Side chain changes in a nanobody designed against DsrE

The starting design was a 122-residue nanobody modelled against the bacterial sulfur reduction protein DsrE.

Target sequence: MLNDQKKLGLMVSVSPDKPGFAQALTQAEKALANGDKVYLYCIDDAVEGLSDSRLIKLKSNGLNLFGCAYSVRQRKLPLNDSAIFTGLSVLSDIMADTDRFESFN

Starting nanobody sequence: EVQLVESGGGLVQPGGSLTLSCAASGFTGRIDFMAWYRQAPGKKRELVAGITDDDEPLYADSVKGRFTISRDNAKNSVYLQMNSLRAEDTAVYYCAAFSVLRGSTLDGTGYWGQGTLVTVSS

Predicted structure:
């Protein structure tokens, strides 16, 4: 419960083969190991990584994973249940409700 | 108490049309994504169509051009217009609603209706 748990928000906009994607996952893994709540929002090319095995493993460890519905539709990606699909209002909420927010472009 | 109530299922001939409706009650705050999932016997549940609070729709490839999703935020309701129905569309259709920020916490879990059966049979 407790409102003293730290919250980390991460936005990723690059495809899974780019350094920024791996850097975001490293931050997520570190924060999860520290007991933080972690919210990762994939937008633009990063939605290609919603089925990435590294993200799926992090989700099994407690990562809250979101995907931009518009970016998924534009890229005609197969749907799966790995993430909650949302618009930009959720990204705004993550930015507002977390103790630290970082973007990886 | 959060409740989702589906309606509109039934038996229809191939090529026919149905409209599914789902009303959500008991939410405080914004419902960020409302969606229809379906589950045919022996298959896993799959996302069919969803729509964000700012009206961005998302469709499975198998239903694009045949199904149209819409929502009424004032009523917290979502609708699925299903046209050109095929036998493979036969399934139990579930309404789901997702609210990321509920109270003072981010909540990534969804709320689900009990489902409505759609049967497409010649």

Numbering is sequential along each chain and follows no antibody scheme. The structures and outcomes here reflect how a prediction model saw the interface, and none was measured in a lab.

In the nanobody's CDR1, Arg30 formed a salt bridge with target Asp93, Asp32 lay against target Val90 and near the like charge of Asp93, and Phe33 met target Phe85. In CDR2, Glu56 paired with target Arg73, and Leu58 sat among target Val72, Arg73, Leu79 and Phe85. In CDR3, Phe98, Val100 and Leu106 covered target Ile84, Phe66, Val90 and Tyr39. Each trial changed the incumbent, meaning the best nanobody so far, and was compared with it.

Trial 1 changed leucine 58 to tyrosine and phenylalanine 98 to methionine, and ranked far worse. Both original side chains had made nonpolar contacts. The variant could not be placed reliably on the target, so there were no new contacts to interpret.

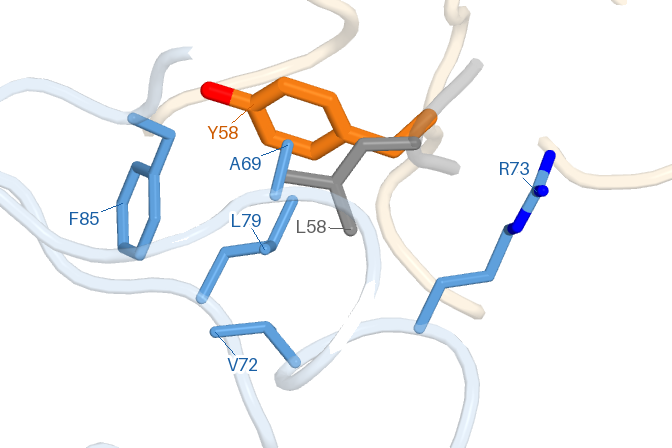
Leucine 58 to tyrosine, with the old side chain in gray, the new in orange, and target Ala69, Val72, Arg73, Leu79 and Phe85 in blue. Here and below, any dashes link polar atoms that lie close in one sampled model; the discussion ignores those that don't recur across predictions.

Trial 2 changed arginine 30 to phenylalanine, and predicted binding was much weaker. Arginine had rested on target Ser89 and paired with Asp93, whereas the ring only grazed Ser89. Losing a positive charge beside this acidic helix was the likely cost.

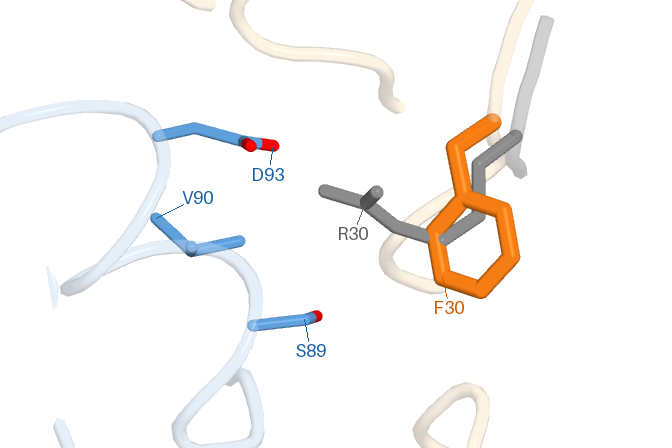
Arginine 30 to phenylalanine, with target Ser89, Val90 and Asp93.

Trial 3 changed leucine 101 to lysine in CDR3, and predicted binding improved. Lysine kept the contact with target Asp93 and added a salt bridge to Asp97, one helical turn along, suggesting that a long cation suited this surface. Binder Leu106 also gained a backbone hydrogen bond to target Tyr39, and binder Asp32 no longer sat close to the charge of target Asp93. This design became the incumbent.

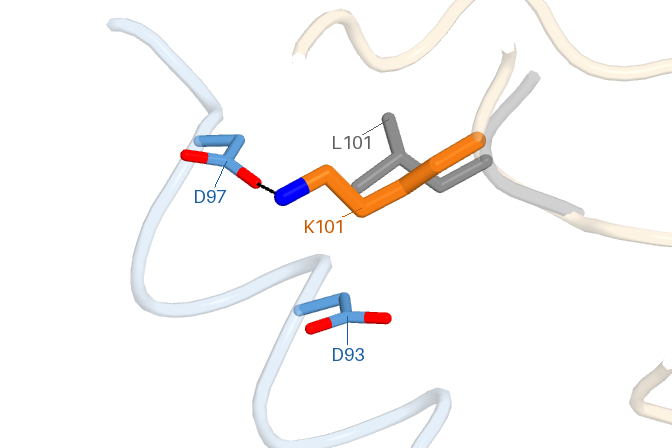
Leucine 101 to lysine, with target Asp93 and Asp97.

Trial 4 combined leucine 58 to tyrosine with leucine 106 to arginine, and ranked far lower. The nanobody shifted on the target. Tyr58 hydrogen bonded to the backbone of target Phe85 but lost Val72, Arg73 and Leu79. Arg106 gave up leucine's contacts with target Tyr39, Asp93 and Asp97 for a backbone bond to Gly62. Binder Asp32 and Asp53 ended up near target Asp93, probably adding repulsion.

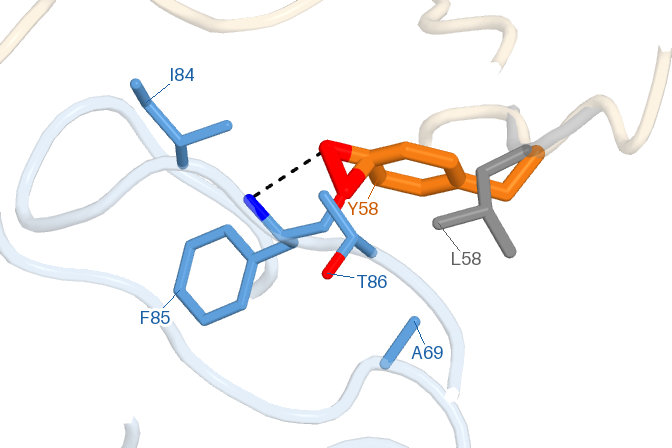
Leucine 58 to tyrosine, with the old binder laid onto the new pose beside target Ala69, Ile84, Phe85 and Thr86.

Trial 5 changed threonine 52 to serine in CDR2 and aspartate 107 to glutamate in CDR3, and ranked higher. Serine kept threonine's contact with target Thr86, while glutamate lost aspartate's salt bridges to target Lys7 and Lys37, so the local contacts did not explain the gain. It may have come from new hydrogen bonds elsewhere, between framework Tyr37 and target Asp81, and between binder Asp53 and the backbone of target Gly87. Both changes were carried forward.

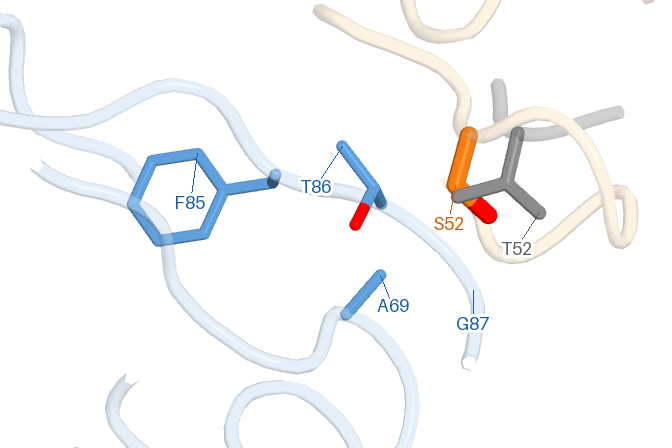
Threonine 52 to serine, with target Ala69, Phe85, Thr86 and Gly87.

In trial 6, arginine 30 to phenylalanine and tyrosine 59 to serine reduced predicted binding. Ser59 in CDR2 preserved the backbone hydrogen bond with target Leu79, but Phe30 found no lasting partner. As in trial 2, the missing salt bridge to target Asp93 was a plausible cause.

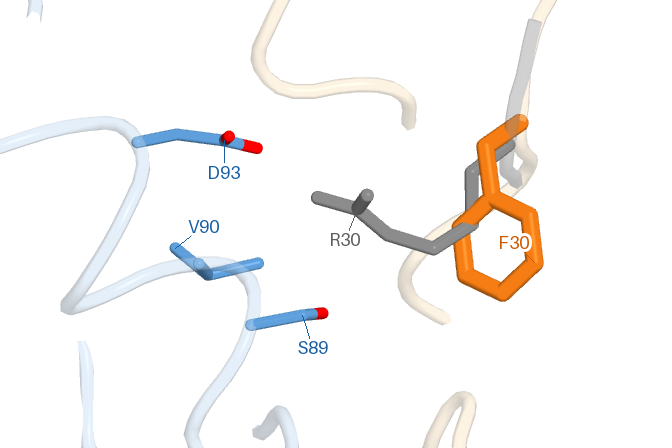
Arginine 30 to phenylalanine, shown with target Ser89, Val90 and Asp93.

Trial 7 changed leucine 58 to phenylalanine alone, and ranked far worse. Leucine had been touching target Ala69, Val72, Arg73, Leu79 and Phe85. The ring lost Val72 and Arg73, and framework Tyr37 lost its bond to target Asp81. Since both side chains are hydrophobic, shape seemed to be what mattered.

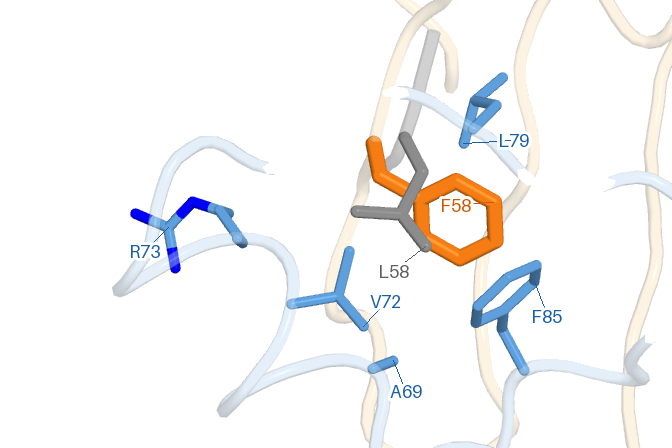
Leucine 58 to phenylalanine, with target Ala69, Val72, Arg73, Leu79 and Phe85.

Trial 8, aspartate 53 to glutamine in CDR2, gave weaker predicted binding. The longer, neutral side chain hydrogen bonded to target Ser89 in place of the Gly87 backbone, and binder Tyr37 again lost its bond to target Asp81. A short carboxylate may have been better placed to engage that backbone.

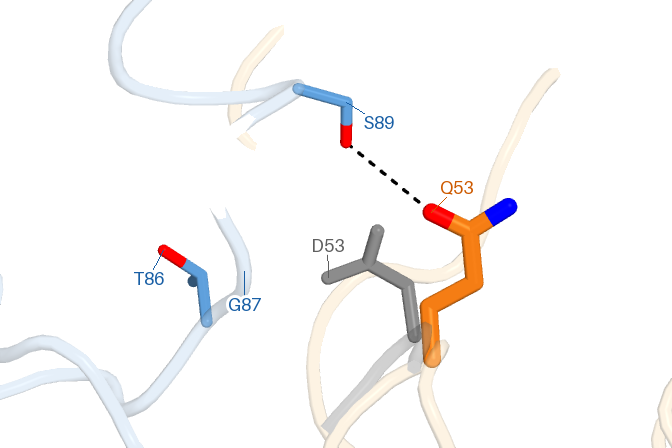
Aspartate 53 to glutamine, with target Thr86, Gly87 and Ser89.

Trial 9 changed aspartate 32 to phenylalanine and tyrosine 59 to leucine, and predicted binding was greatly reduced. Phe32 kept target Val90 and added Thr86, but Leu59 lost the backbone bond to target Leu79. The bond from binder Tyr37 to target Asp81 went too. The added nonpolar contact apparently did not cover these losses, though neither change could be blamed alone.

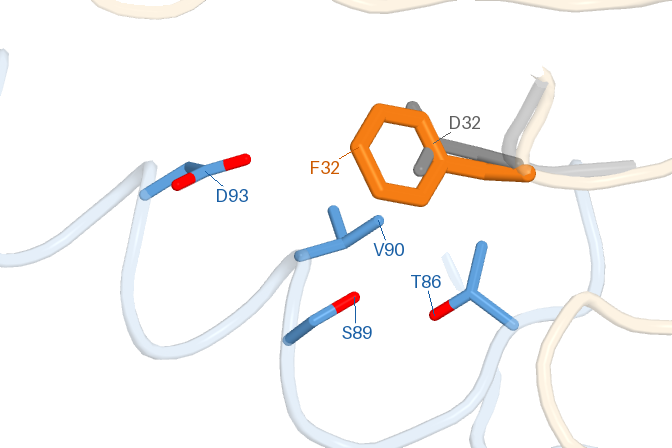
Aspartate 32 to phenylalanine, with target Thr86, Ser89, Val90 and Asp93.

Trial 10 paired aspartate 53 to glutamine with leucine 58 to valine, and ranked far lower. Gln53 again traded target Gly87 for Ser89, and the shorter Val58 no longer reached target Arg73. The drop exceeded that from glutamine alone, suggesting that valine underfilled the site leucine had occupied.

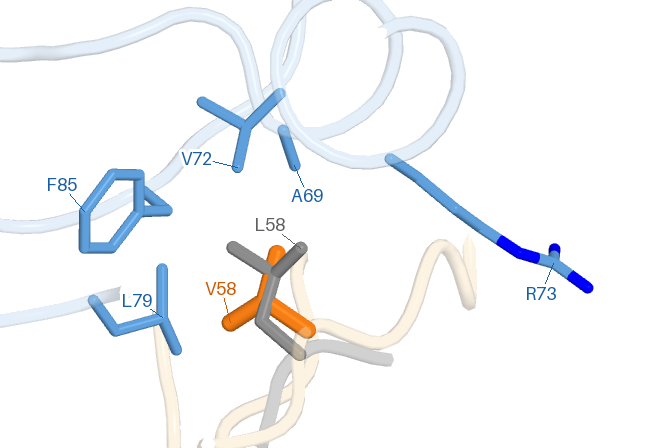
Leucine 58 to valine, with target Ala69, Val72, Arg73, Leu79 and Phe85.

Trial 11 changed aspartate 32 to serine, and ranked worse. Aspartate had rested against target Val90, which the smaller serine only brushed. Binder Lys101 also lost its hold on target Asp93 and Asp97. Binder Arg102 came against both acids without forming a salt bridge, probably a poor exchange.

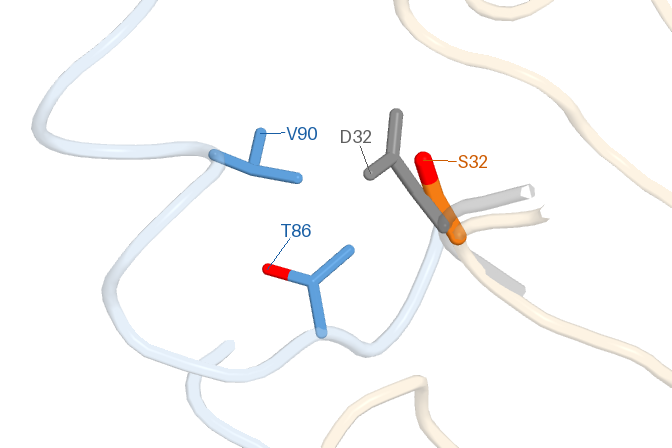
Aspartate 32 to serine, with target Thr86 and Val90.

Trial 12 changed tyrosine 59 to phenylalanine and glycine 108 to proline, and predicted binding was stronger. Phe59 kept the backbone bond to target Leu79. In CDR3, where glycine had made no consistent contact, proline settled against target Tyr39, Asn64 and Phe66. Its ring offers nonpolar surface to aromatic neighbours and stiffens a loop, which could explain the gain, although it was not tested alone. Both changes entered the incumbent.

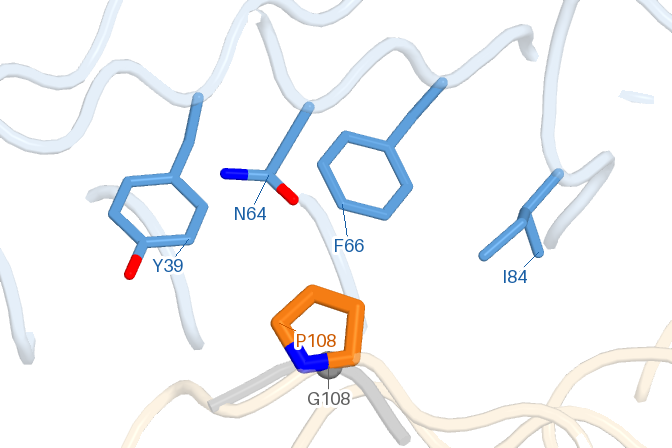
Glycine 108 to proline, with target Tyr39, Asn64, Phe66 and Ile84.

Trial 13, serine 104 to lysine in CDR3, left predicted binding essentially unchanged. Both side chains only skimmed target Asp97, and the added charge formed no salt bridge. The incumbent stayed.

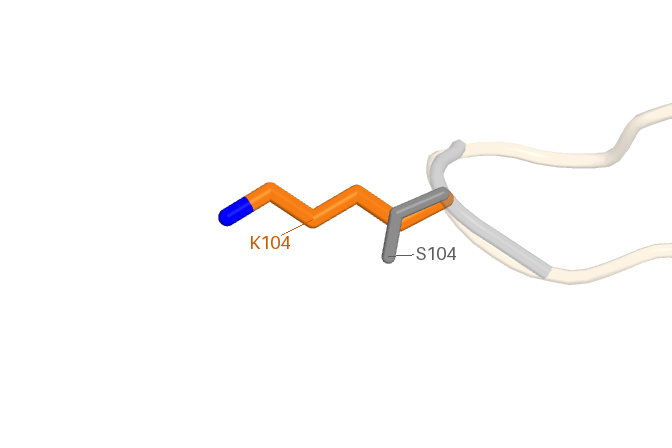
Serine 104 to lysine, with no target residue near enough to be drawn.

Trial 14 changed phenylalanine 33 to methionine and glutamate 56 to valine, and ranked about level. Methionine kept the contacts with target Ile84 and Phe85. Valine stayed against target Ala69, Tyr70 and Arg73 but lost the salt bridge, perhaps offset by a new hydrogen bond from the backbone of binder Pro57 to that arginine. Neither change was kept.

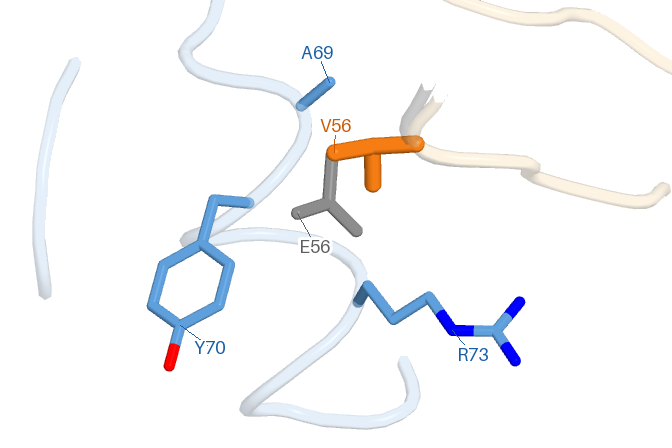
Glutamate 56 to valine, with target Ala69, Tyr70 and Arg73.

In trial 15, phenylalanine 33 to threonine and leucine 106 to tyrosine made predicted binding much weaker. Thr33 traded nonpolar contact with target Ile84 and Phe85 for a hydrogen bond to the Phe85 backbone, and binder Phe98 also lost target Ile84. Tyr106 kept leucine's contacts and added a bond to the backbone of target Ile94. Uncovering the hydrophobic patch seemed the likelier cause, but the changes were not separated.

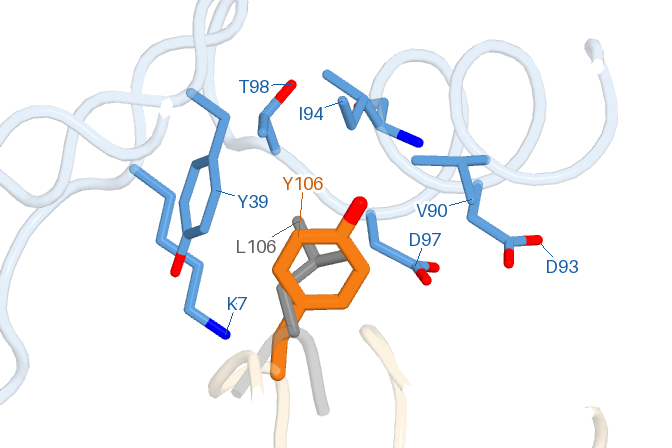
Leucine 106 to tyrosine, with target residues including Tyr39, Asp93, Ile94 and Asp97.

Trial 16 changed serine 52 to leucine and leucine 106 to asparagine, and ranked far worse. The nanobody moved, with Leu52 meeting target Ala69, Tyr70 and Arg73 in place of Thr86. Asn106 lost leucine's seat among target Tyr39, Asp93, Ile94 and Asp97, and binder Arg30 lost its salt bridge. Extra bulk at 52, polarity at 106, or both may have dislodged the original pose.

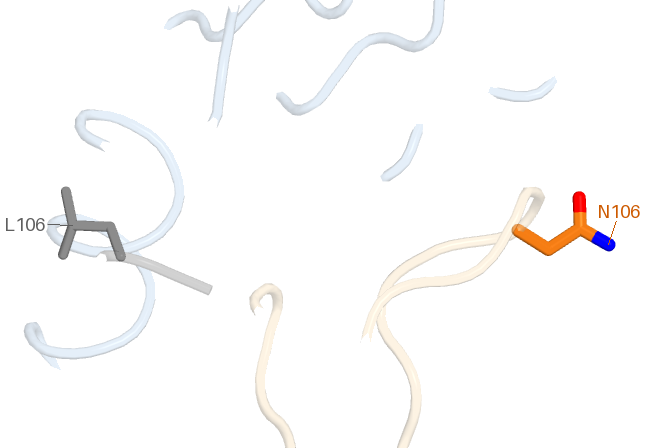
Leucine 106 to asparagine, with the old binder laid onto the new pose and no target residue near enough to be drawn.

Trial 17, glycine 50 to leucine in CDR2, sharply reduced predicted binding. Glycine had hardly reached target Leu79, while leucine pressed against both Leu79 and Phe85. However, binder Phe59 lost its backbone bond to target Leu79, and binder Glu56 and Pro57 lost close contact with target Arg73. The new side chain probably acted as a wedge.

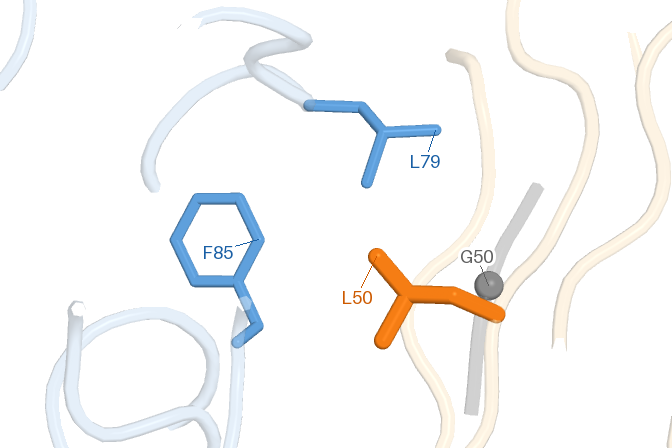
Glycine 50 to leucine, with target Leu79 and Phe85.

Trial 18 changed aspartate 32 to glutamate and valine 100 to isoleucine, and ranked lower. Both still touched target Val90, and Ile100 kept target Phe66. Nearby, binder Lys101 lost its salt bridge to target Asp97 and binder Leu106 its backbone bond to target Tyr39, although binder Arg102 paired with target Asp93. The larger side chains may have nudged CDR3 out of place.

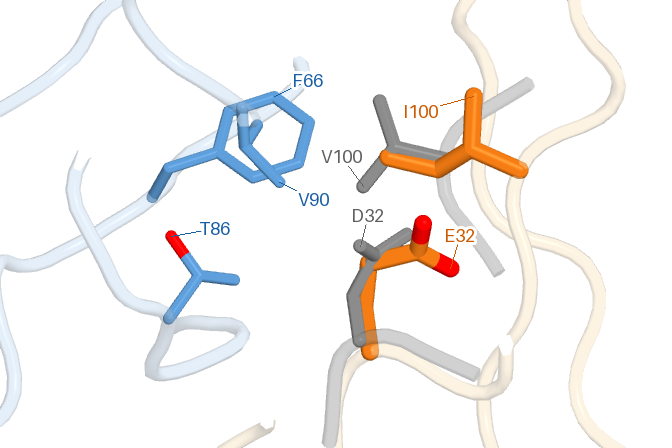
Aspartate 32 to glutamate and valine 100 to isoleucine, with target Phe66, Thr86 and Val90.

The best design overall came from trial 12. It ranked far better than the start and had a confidently predicted interface. It carried threonine 52 to serine, tyrosine 59 to phenylalanine, leucine 101 to lysine, aspartate 107 to glutamate and glycine 108 to proline.

Final nanobody sequence: EVQLVESGGGLVQPGGSLTLSCAASGFTGRIDFMAWYRQAPGKKRELVAGISDDDEPLFADSVKGRFTISRDNAKNSVYLQMNSLRAEDTAVYYCAAFSVKRGSTLEPTGYWGQGTLVTVSS

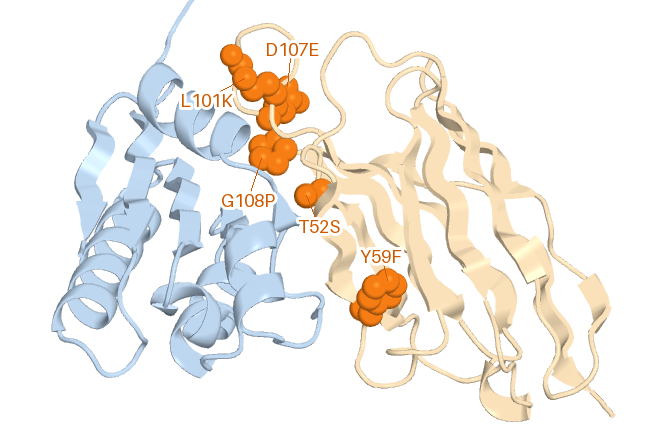
The whole final complex, with the target in pale blue, the binder in pale orange and side chains that differ from the start as orange spheres.

The predictions favored positive side chains that reached the target's acidic helix, with binder Arg30 at target Asp93 and binder Lys101 at target Asp97. A lysine at the peripheral position 104 added nothing evident. They also favored closely fitted nonpolar side chains, most clearly binder Leu58 among target Ala69, Val72, Arg73, Leu79 and Phe85. Paired changes pointed, less certainly, to a sizeable hydrophobic residue at binder position 33, and to Leu106 and Pro108 around target Tyr39. Short acids were preferred at binder positions 32 and 53, and the best design held hydrogen bonds from its Tyr37 to target Asp81 and from its Phe59 backbone to target Leu79.

On the binder, the predictions argued against phenylalanine at 30, an aromatic or shortened side chain at 58, and bulk at 50 and possibly 52. New contacts generally did not pay when they displaced the salt bridges, backbone hydrogen bonds and nonpolar fit already in place.